Target, a DUF1878 domain-containing protein from Paenibacillus: MEDLQNKVDRLEFYIGLLRNIAQSPDEFALLDWVIANHLDEHTYEQLMSILKEANQYLISRKETGDGEVMSVHDLSVQLLEVLERNNIPHPERQTKHVIRSAARLPGFLLFDYYVEQL

Starting design, an 89-residue minibinder: MSREERRRRLIRILRILIRIIEGLGPDDEELRRRLVRRIREFFRYLGELFDDDGEVTAEEIVEALAELLASGEITEEQYERALRILLRD

The site is a largely helical stretch of the target from L4 to H38. Its nonpolar residues, including L11, I15, L18, I21 and A22, are interspersed with charged ones such as K7, E12, D26 and D32. The binder meets it with two helices and the loop between them. Binder helix 1 presents I13, I16, L17 and I20 along with several arginines, while helix 2 presents L31, L35, I39, F42, Y45 and L49. All structures and effects on binding described here are computed, and none is measured. Each mutant is built from and compared with the incumbent, the best design up to that point.

Given Y45->W, the model expects essentially unaltered binding. On binder helix 2, Y45 rests against target R19, and the larger indole also reaches target A22 and Q23. The wider coverage brings no evident benefit, so the starting design remains the incumbent.

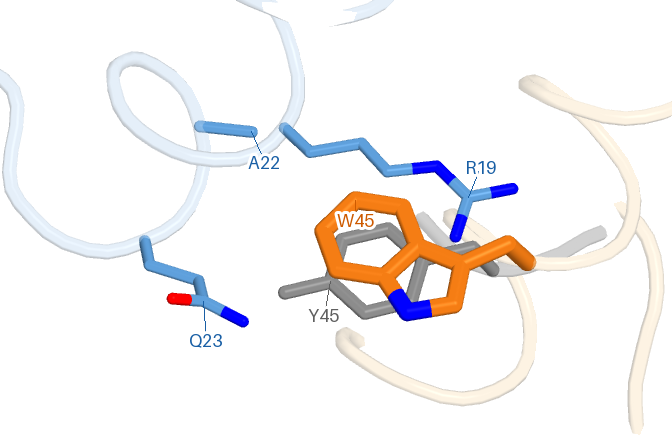
Y45->W, with the old side chain in gray, the new one in orange, and target R19, A22 and Q23 in blue. Throughout, dashed lines are the polar contacts of just the one model drawn; the text goes by what most predictions agree on, which may be fewer bonds.

Modeling suggests that, upon R12->W/L17->I/L46->W, the binder loses affinity. In the incumbent, binder R12 forms a salt bridge with target D26, binder L17 meets target L18, and binder L46 grazes target A22. The mutant cannot be placed reliably, so its contacts are unknown. The bulky tryptophans may be hard to accommodate, but no single substitution can be blamed.

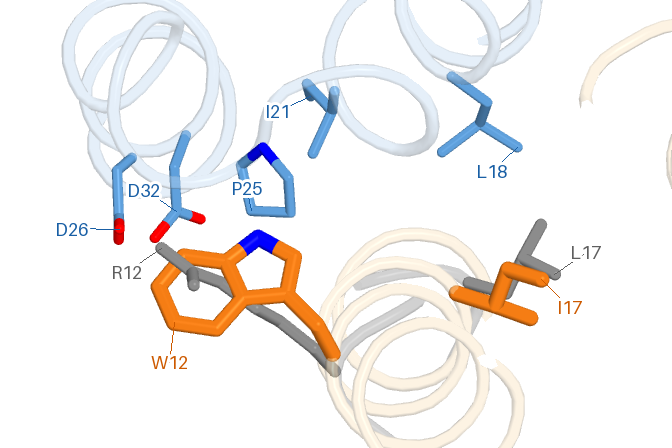
R12->W and L17->I near target L18, I21, P25 and D26.

Carrying R12->K/R19->V/Y45->Q, the binder is predicted to interact more weakly than the incumbent. Binder K12 lies against target I21 and P25 without the salt bridge to D26, and binder V19 contacts target I35 instead of A36. Binder Q45 only brushes target R19, while binder F42 and L49 lose target A22. The cost may therefore be spread over both helices.

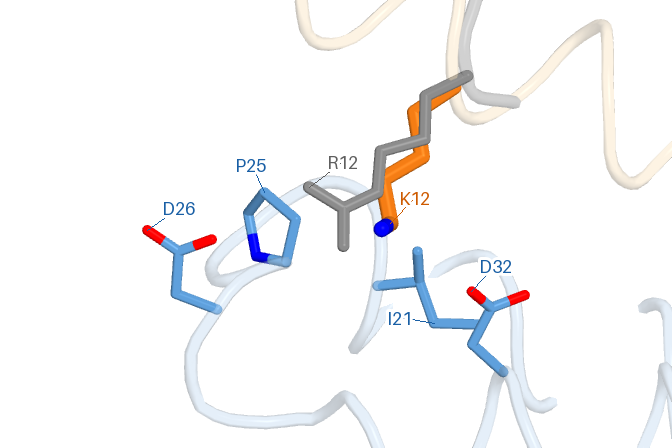
R12->K beside target I21, P25, D26 and D32.

Mutant L31->A/R38->I/Y45->F shows a large predicted loss of affinity. All three positions lie on binder helix 2, where the original residues cover target L4 and V8, I15, and R19, respectively. No dependable bound structure emerges, which leaves the cause unresolved.

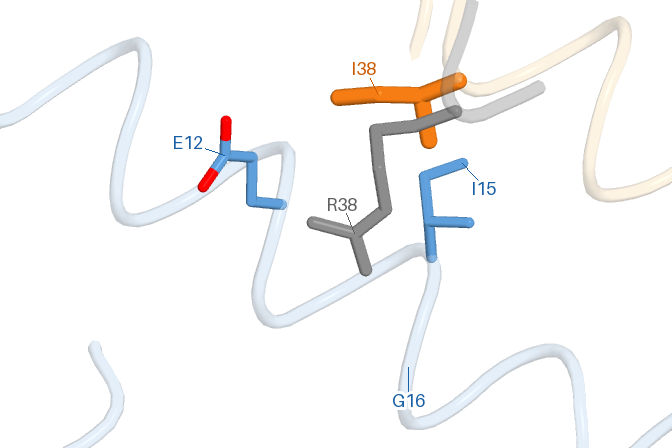
R38->I with target E12, I15 and G16.

Once I13->V/D28->E/L35->I is in the sequence, affinity is expected to be higher. Binder V13 retains the contact with target A22. In the binder loop, D28 lies against target L4, whereas E28, one methylene longer, forms a salt bridge with target K7. Binder I35 keeps target L11 and exchanges target E12 for the nonpolar I15. Better charge pairing and better hydrophobic matching are both plausible contributors, and all three substitutions pass into the new incumbent.

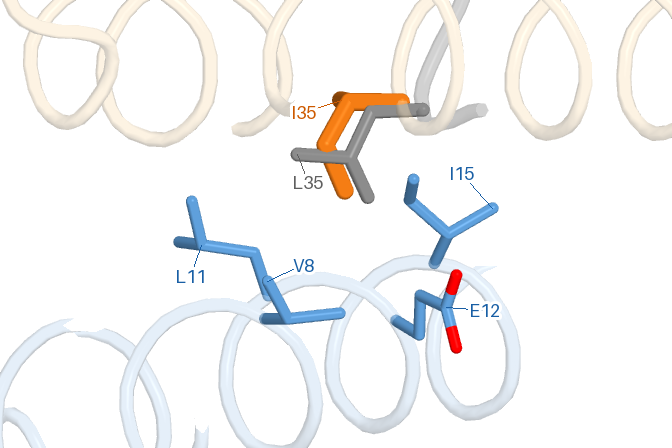
L35->I among target V8, L11, E12 and I15.

The modeled grip of the I20->V/L31->P/F42->Y mutant is far looser than before. In the incumbent, binder I20 contacts target Y14 and I15, binder L31 contacts target K7 and V8, and binder F42 sits against target L18, R19 and A22. The mutant's placement is uncertain. Proline could distort helix 2, and the tyrosine hydroxyl could be unwelcome on a mostly nonpolar patch.

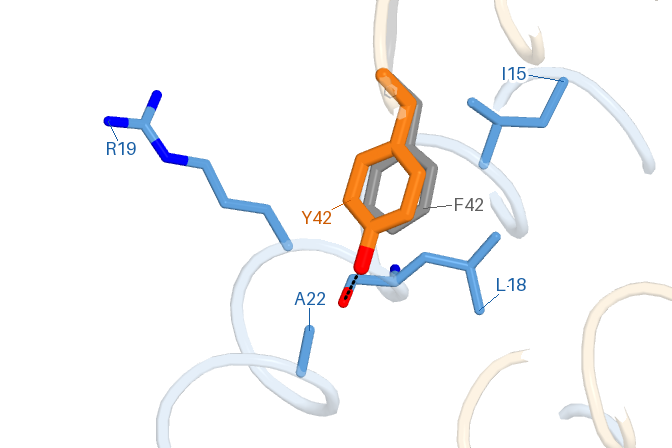
F42->Y with target I15, L18, R19 and A22.

Given L17->I alone, the model expects diminished binding. Either side chain reaches target L18 from helix 1, but neighboring contacts shift: binder F42 loses target A22, binder F50 picks it up, and binder L49 gains target R19. Branching closer to the backbone may disturb the local fit even though size and hydrophobicity hardly change.

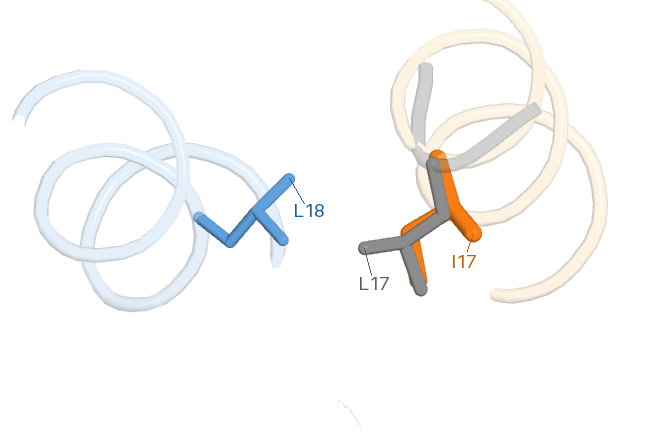
L17->I next to target L18.

Upon R9->Q/R12->L/L49->I, modeling suggests a large drop in affinity. Binder R9 hydrogen-bonds to the backbone of target A22 and Q23, whereas Q9 bonds only to A22. Binder L12 still meets target P25 but cannot form the salt bridge that R12 now makes with target D32. Binder I49 preserves the contacts with target A22 and Q23. The lost polar interactions on helix 1 are a likely cause, although they are not isolated here.

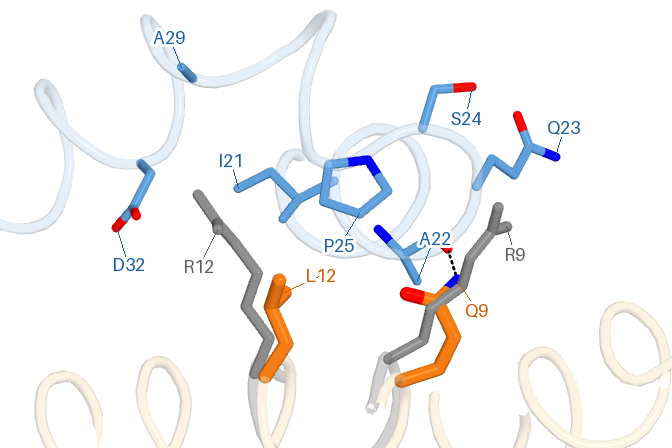
R9->Q and R12->L near target A22, Q23, P25 and D32.

With L31->K/R34->F/I35->A, the computed interaction is much weaker than the incumbent's. The substitutions put a positive charge where the binder faces target K7 and V8, remove a salt bridge to target E12, and shorten the side chain covering target L11 and I15. Any of these could be harmful, and the model offers no trustworthy complex to distinguish them.

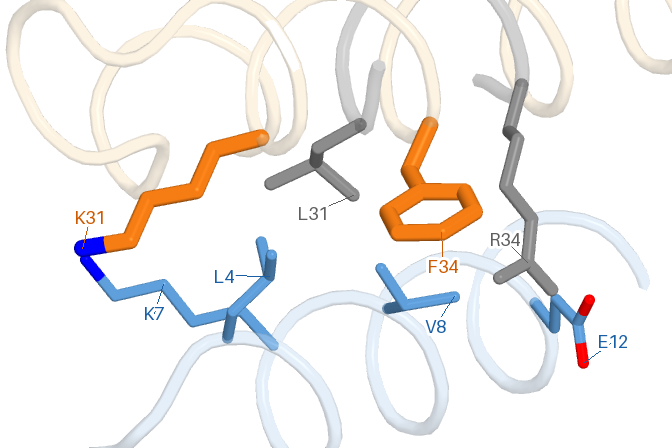
L31->K and R34->F with target L4, K7, V8 and E12.

For I16->Q/E28->D/L46->I, the prediction is a large affinity loss. Binder Q16 gains a hydrogen bond to target D32 but gives up the nonpolar contacts of I16 with target L18 and I21. Binder D28 returns to target L4 without the salt bridge to K7, and binder I46 sits more firmly on target A22. The new contacts apparently fail to repay those lost.

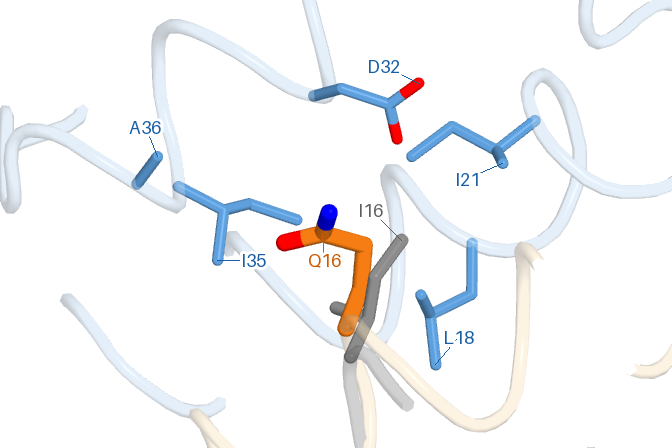
I16->Q among target L18, I21, D32 and I35.

Once G23->Q is introduced, predicted affinity is far higher. At the end of binder helix 1, glycine offers only a backbone hydrogen bond to target K7. Glutamine keeps that bond, adds one to target R10, and lays its side chain against target L11. The gain belongs to this substitution alone, probably through these contacts and perhaps also through glutamine's greater helix propensity. The mutant becomes the incumbent.

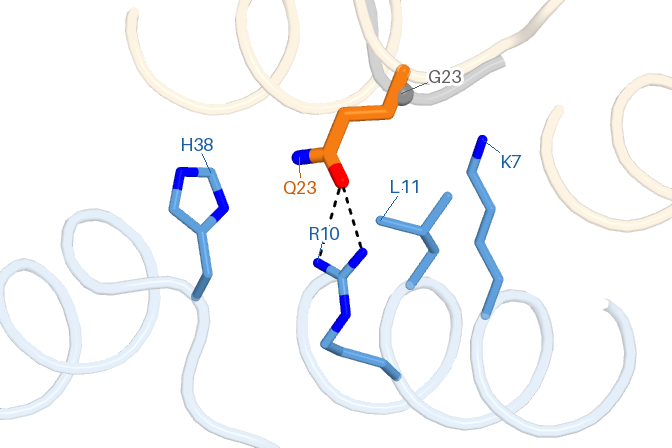
G23->Q with target K7, R10, L11 and H38.

The I16->L/R19->I/Y45->W mutant is predicted to grip the target more tightly than before. Binder L16 keeps target L18, I21 and I35 and adds D32. Binder R19 only skims target A36, whereas I19 settles against both I35 and A36 of the target, a nonpolar patch suited to its side chain. Binder W45 again spans target R19, A22 and Q23. Since Y45->W alone is neutral in the starting design, the helix 1 pair is the likelier source of the gain. All three are carried forward.

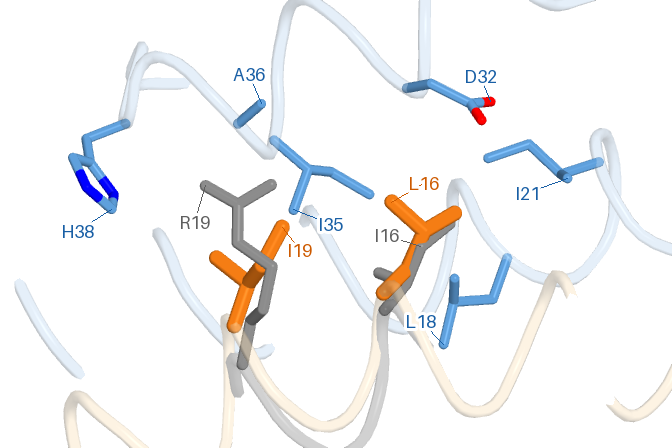
I16->L and R19->I near target L18, I21, D32, I35 and A36.

Given R12->I/R32->I/W45->Y, the model expects about the same binding. Binder I12 still touches target P25 but loses the hydrogen bond to its backbone, the contact with target I21 and the salt bridge to target D32. Binder position 32 has no lasting target contact in either form. Binder Y45 reaches only target R19, while binder I35 and F42 regain target I15 and A22, respectively, which may compensate. The incumbent stands.

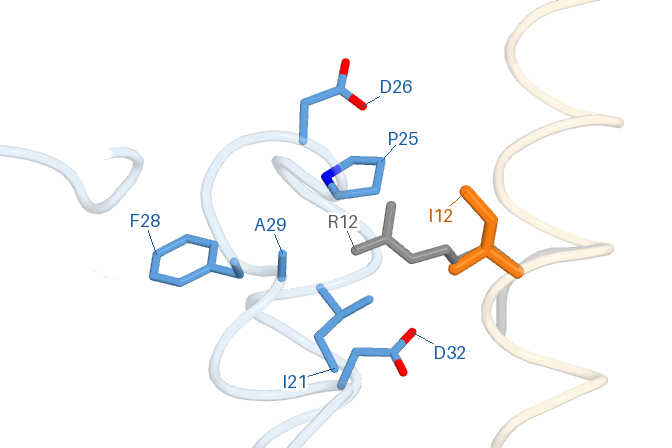
R12->I with target I21, P25, D26 and D32.

Modeling suggests that the binder retains its affinity upon R12->I alone. The arginine's polar bonds to target P25 and D32 again disappear, leaving a nonpolar contact with P25, and binder I35 regains target I15. Those bonds thus appear dispensable in this background, but the substitution offers no advantage and is not kept.

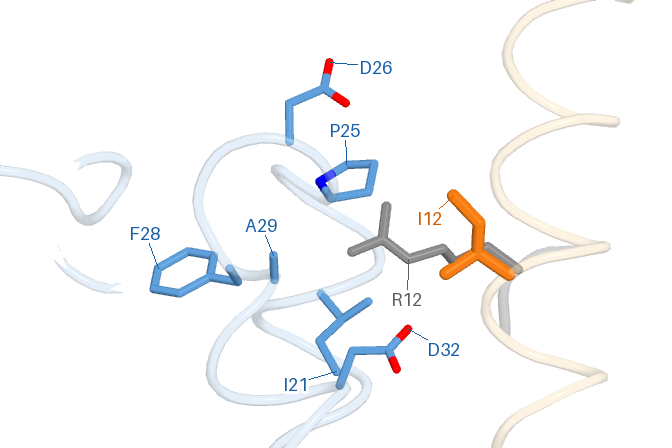
R12->I as a single substitution, beside target I21, P25 and D32.

Carrying R8->Q, the binder forms a modeled interaction that roughly matches the incumbent's. On helix 1, binder R8 pairs with target D26, whereas Q8 makes no persistent contact. The salt bridge seems to contribute little, as is common where water competes for charges at the rim of an interface. The incumbent keeps R8.

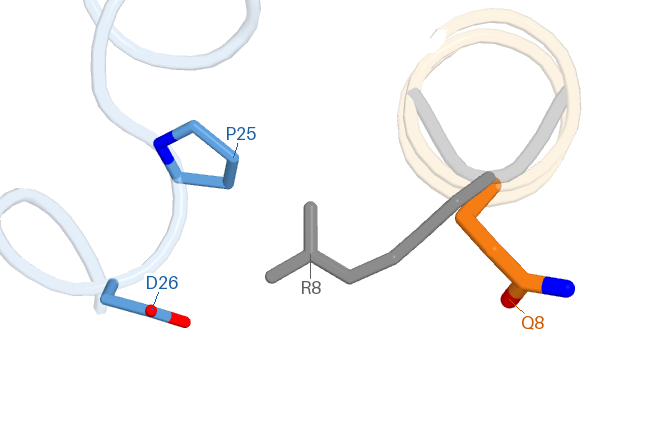
R8->Q near target P25 and D26.

Mutant R9->Y/V13->E/W45->P gives a large predicted loss of affinity. It removes the arginine that bonds to the backbone of target A22 and Q23, introduces a carboxylate where valine meets target A22, and replaces the tryptophan on helix 2 with a helix-breaking proline. Each is a plausible liability, but the model settles on no reliable binding arrangement.

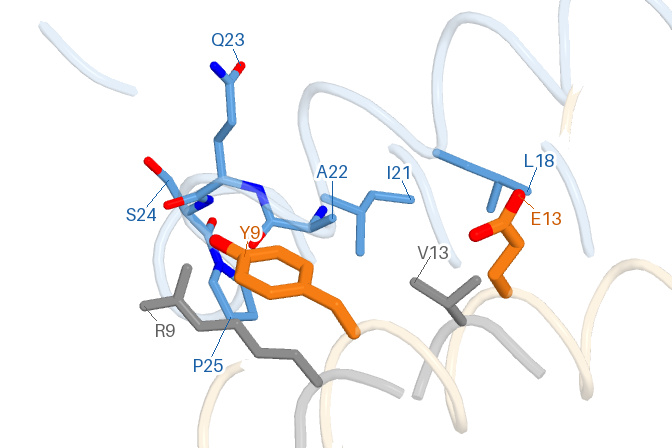
R9->Y and V13->E, overlaid on the earlier design's pose, with target A22, Q23 and P25.

With L17->A/F42->L/E48->R in the sequence, affinity is expected to be lower. Binder A17 no longer reaches target L18. Binder L42 keeps target L18 and R19 with a smaller side chain, and binder position 48 makes no stable contact before or after. Thinner coverage of target L18 is a reasonable explanation, although contacts also shift elsewhere.

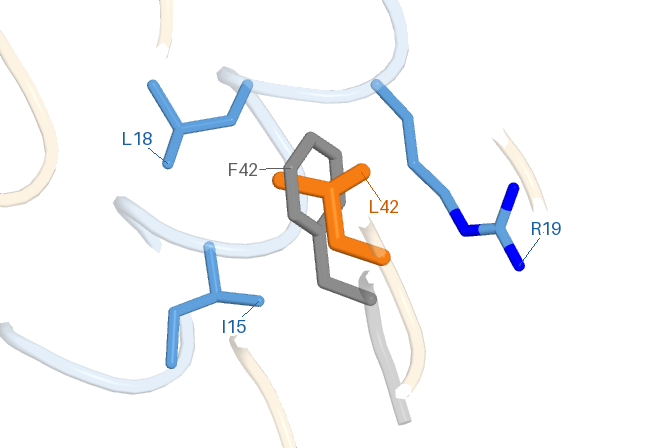
F42->L with target I15, L18 and R19.

The R9->E mutant's predicted grip is far looser than before. Binder R9 donates hydrogen bonds to the backbone of target A22 and Q23 and lies along P25, whereas E9 makes only glancing contact there. Glutamate cannot donate to backbone carbonyls and may be repelled by nearby target D26. This single substitution shows how strongly the prediction depends on position 9.

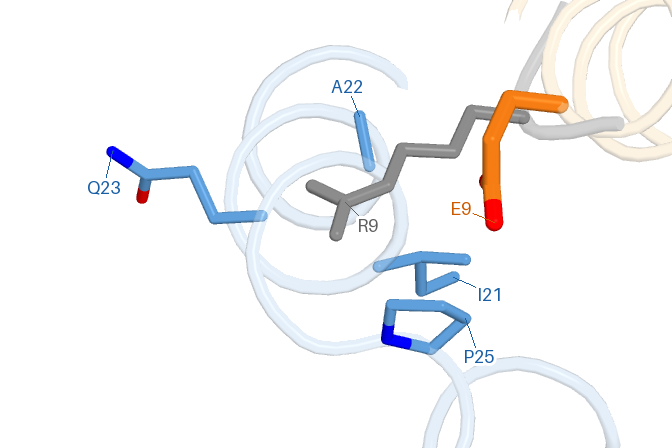
R9->E beside target I21, A22, Q23 and P25.

Given E29->I/L31->A/R38->Q, the model expects little change in binding. Binder position 29 stays clear of the target, and binder A31 gives up most of the leucine's contact with target L4, K7, V8 and L11. Binder Q38 loses target I15 and replaces the salt bridge to target E12 with a hydrogen bond. Binder L24, E28 and I35 gain contacts with target L11, L4 and I15, respectively, possibly offsetting these losses. The incumbent is retained.

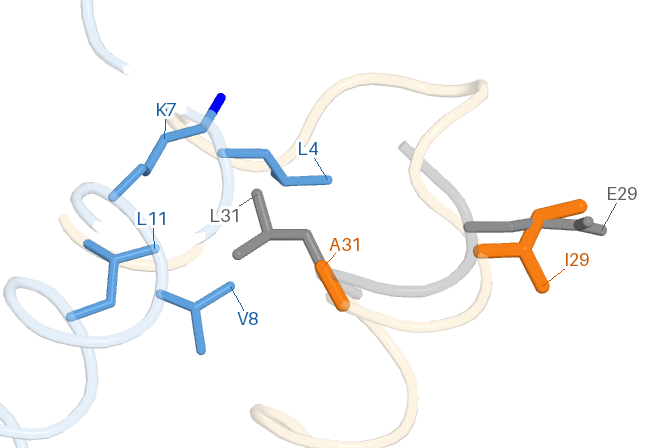
L31->A and E29->I with target L4, K7, V8 and L11.

The best design overall carries I13->V/I16->L/R19->I/G23->Q/D28->E/L35->I/Y45->W. Its interface is modeled with confidence, and its predicted binding is far better than that of the starting design.

Final sequence: MSREERRRRLIRVLRLLIIIIEQLGPDEEELRRRIVRRIREFFRWLGELFDDDGEVTAEEIVEALAELLASGEITEEQYERALRILLRD

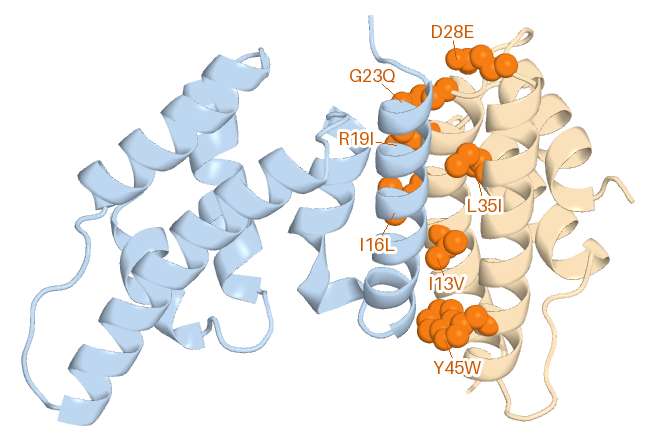
The final complex, with the target in pale blue, the binder in pale orange and side chains that differ from the start as orange spheres.

The predictions favor a binder that covers the target's nonpolar stripe from L11 to A22 and anchors helix 1 with hydrogen bonds on either side of it. Single substitutions give the clearest support to three binder residues: arginine at 9 for the backbone of target A22 and Q23, glutamine at 23 for target R10 and L11, and leucine rather than isoleucine at 17 for target L18. Combined substitutions suggest, less directly, aliphatic residues at binder 16 and 19 for target L18, I21, I35 and A36, and glutamate at binder 28 for target K7. They also point to branched nonpolar residues at binder 13 and 35 and phenylalanine at 42.

Other binder positions appear more permissive. Position 45 accepts tyrosine or tryptophan, the salt bridge from either 8 or 12 can be given up in the final design, and alanine at 31 is tolerated in one combination. The predictions argue against a negative charge at binder 9 and, on the weaker evidence of combined substitutions, against proline in helix 2, polar residues at 13 or 16, and truncation to alanine at 17 or 35.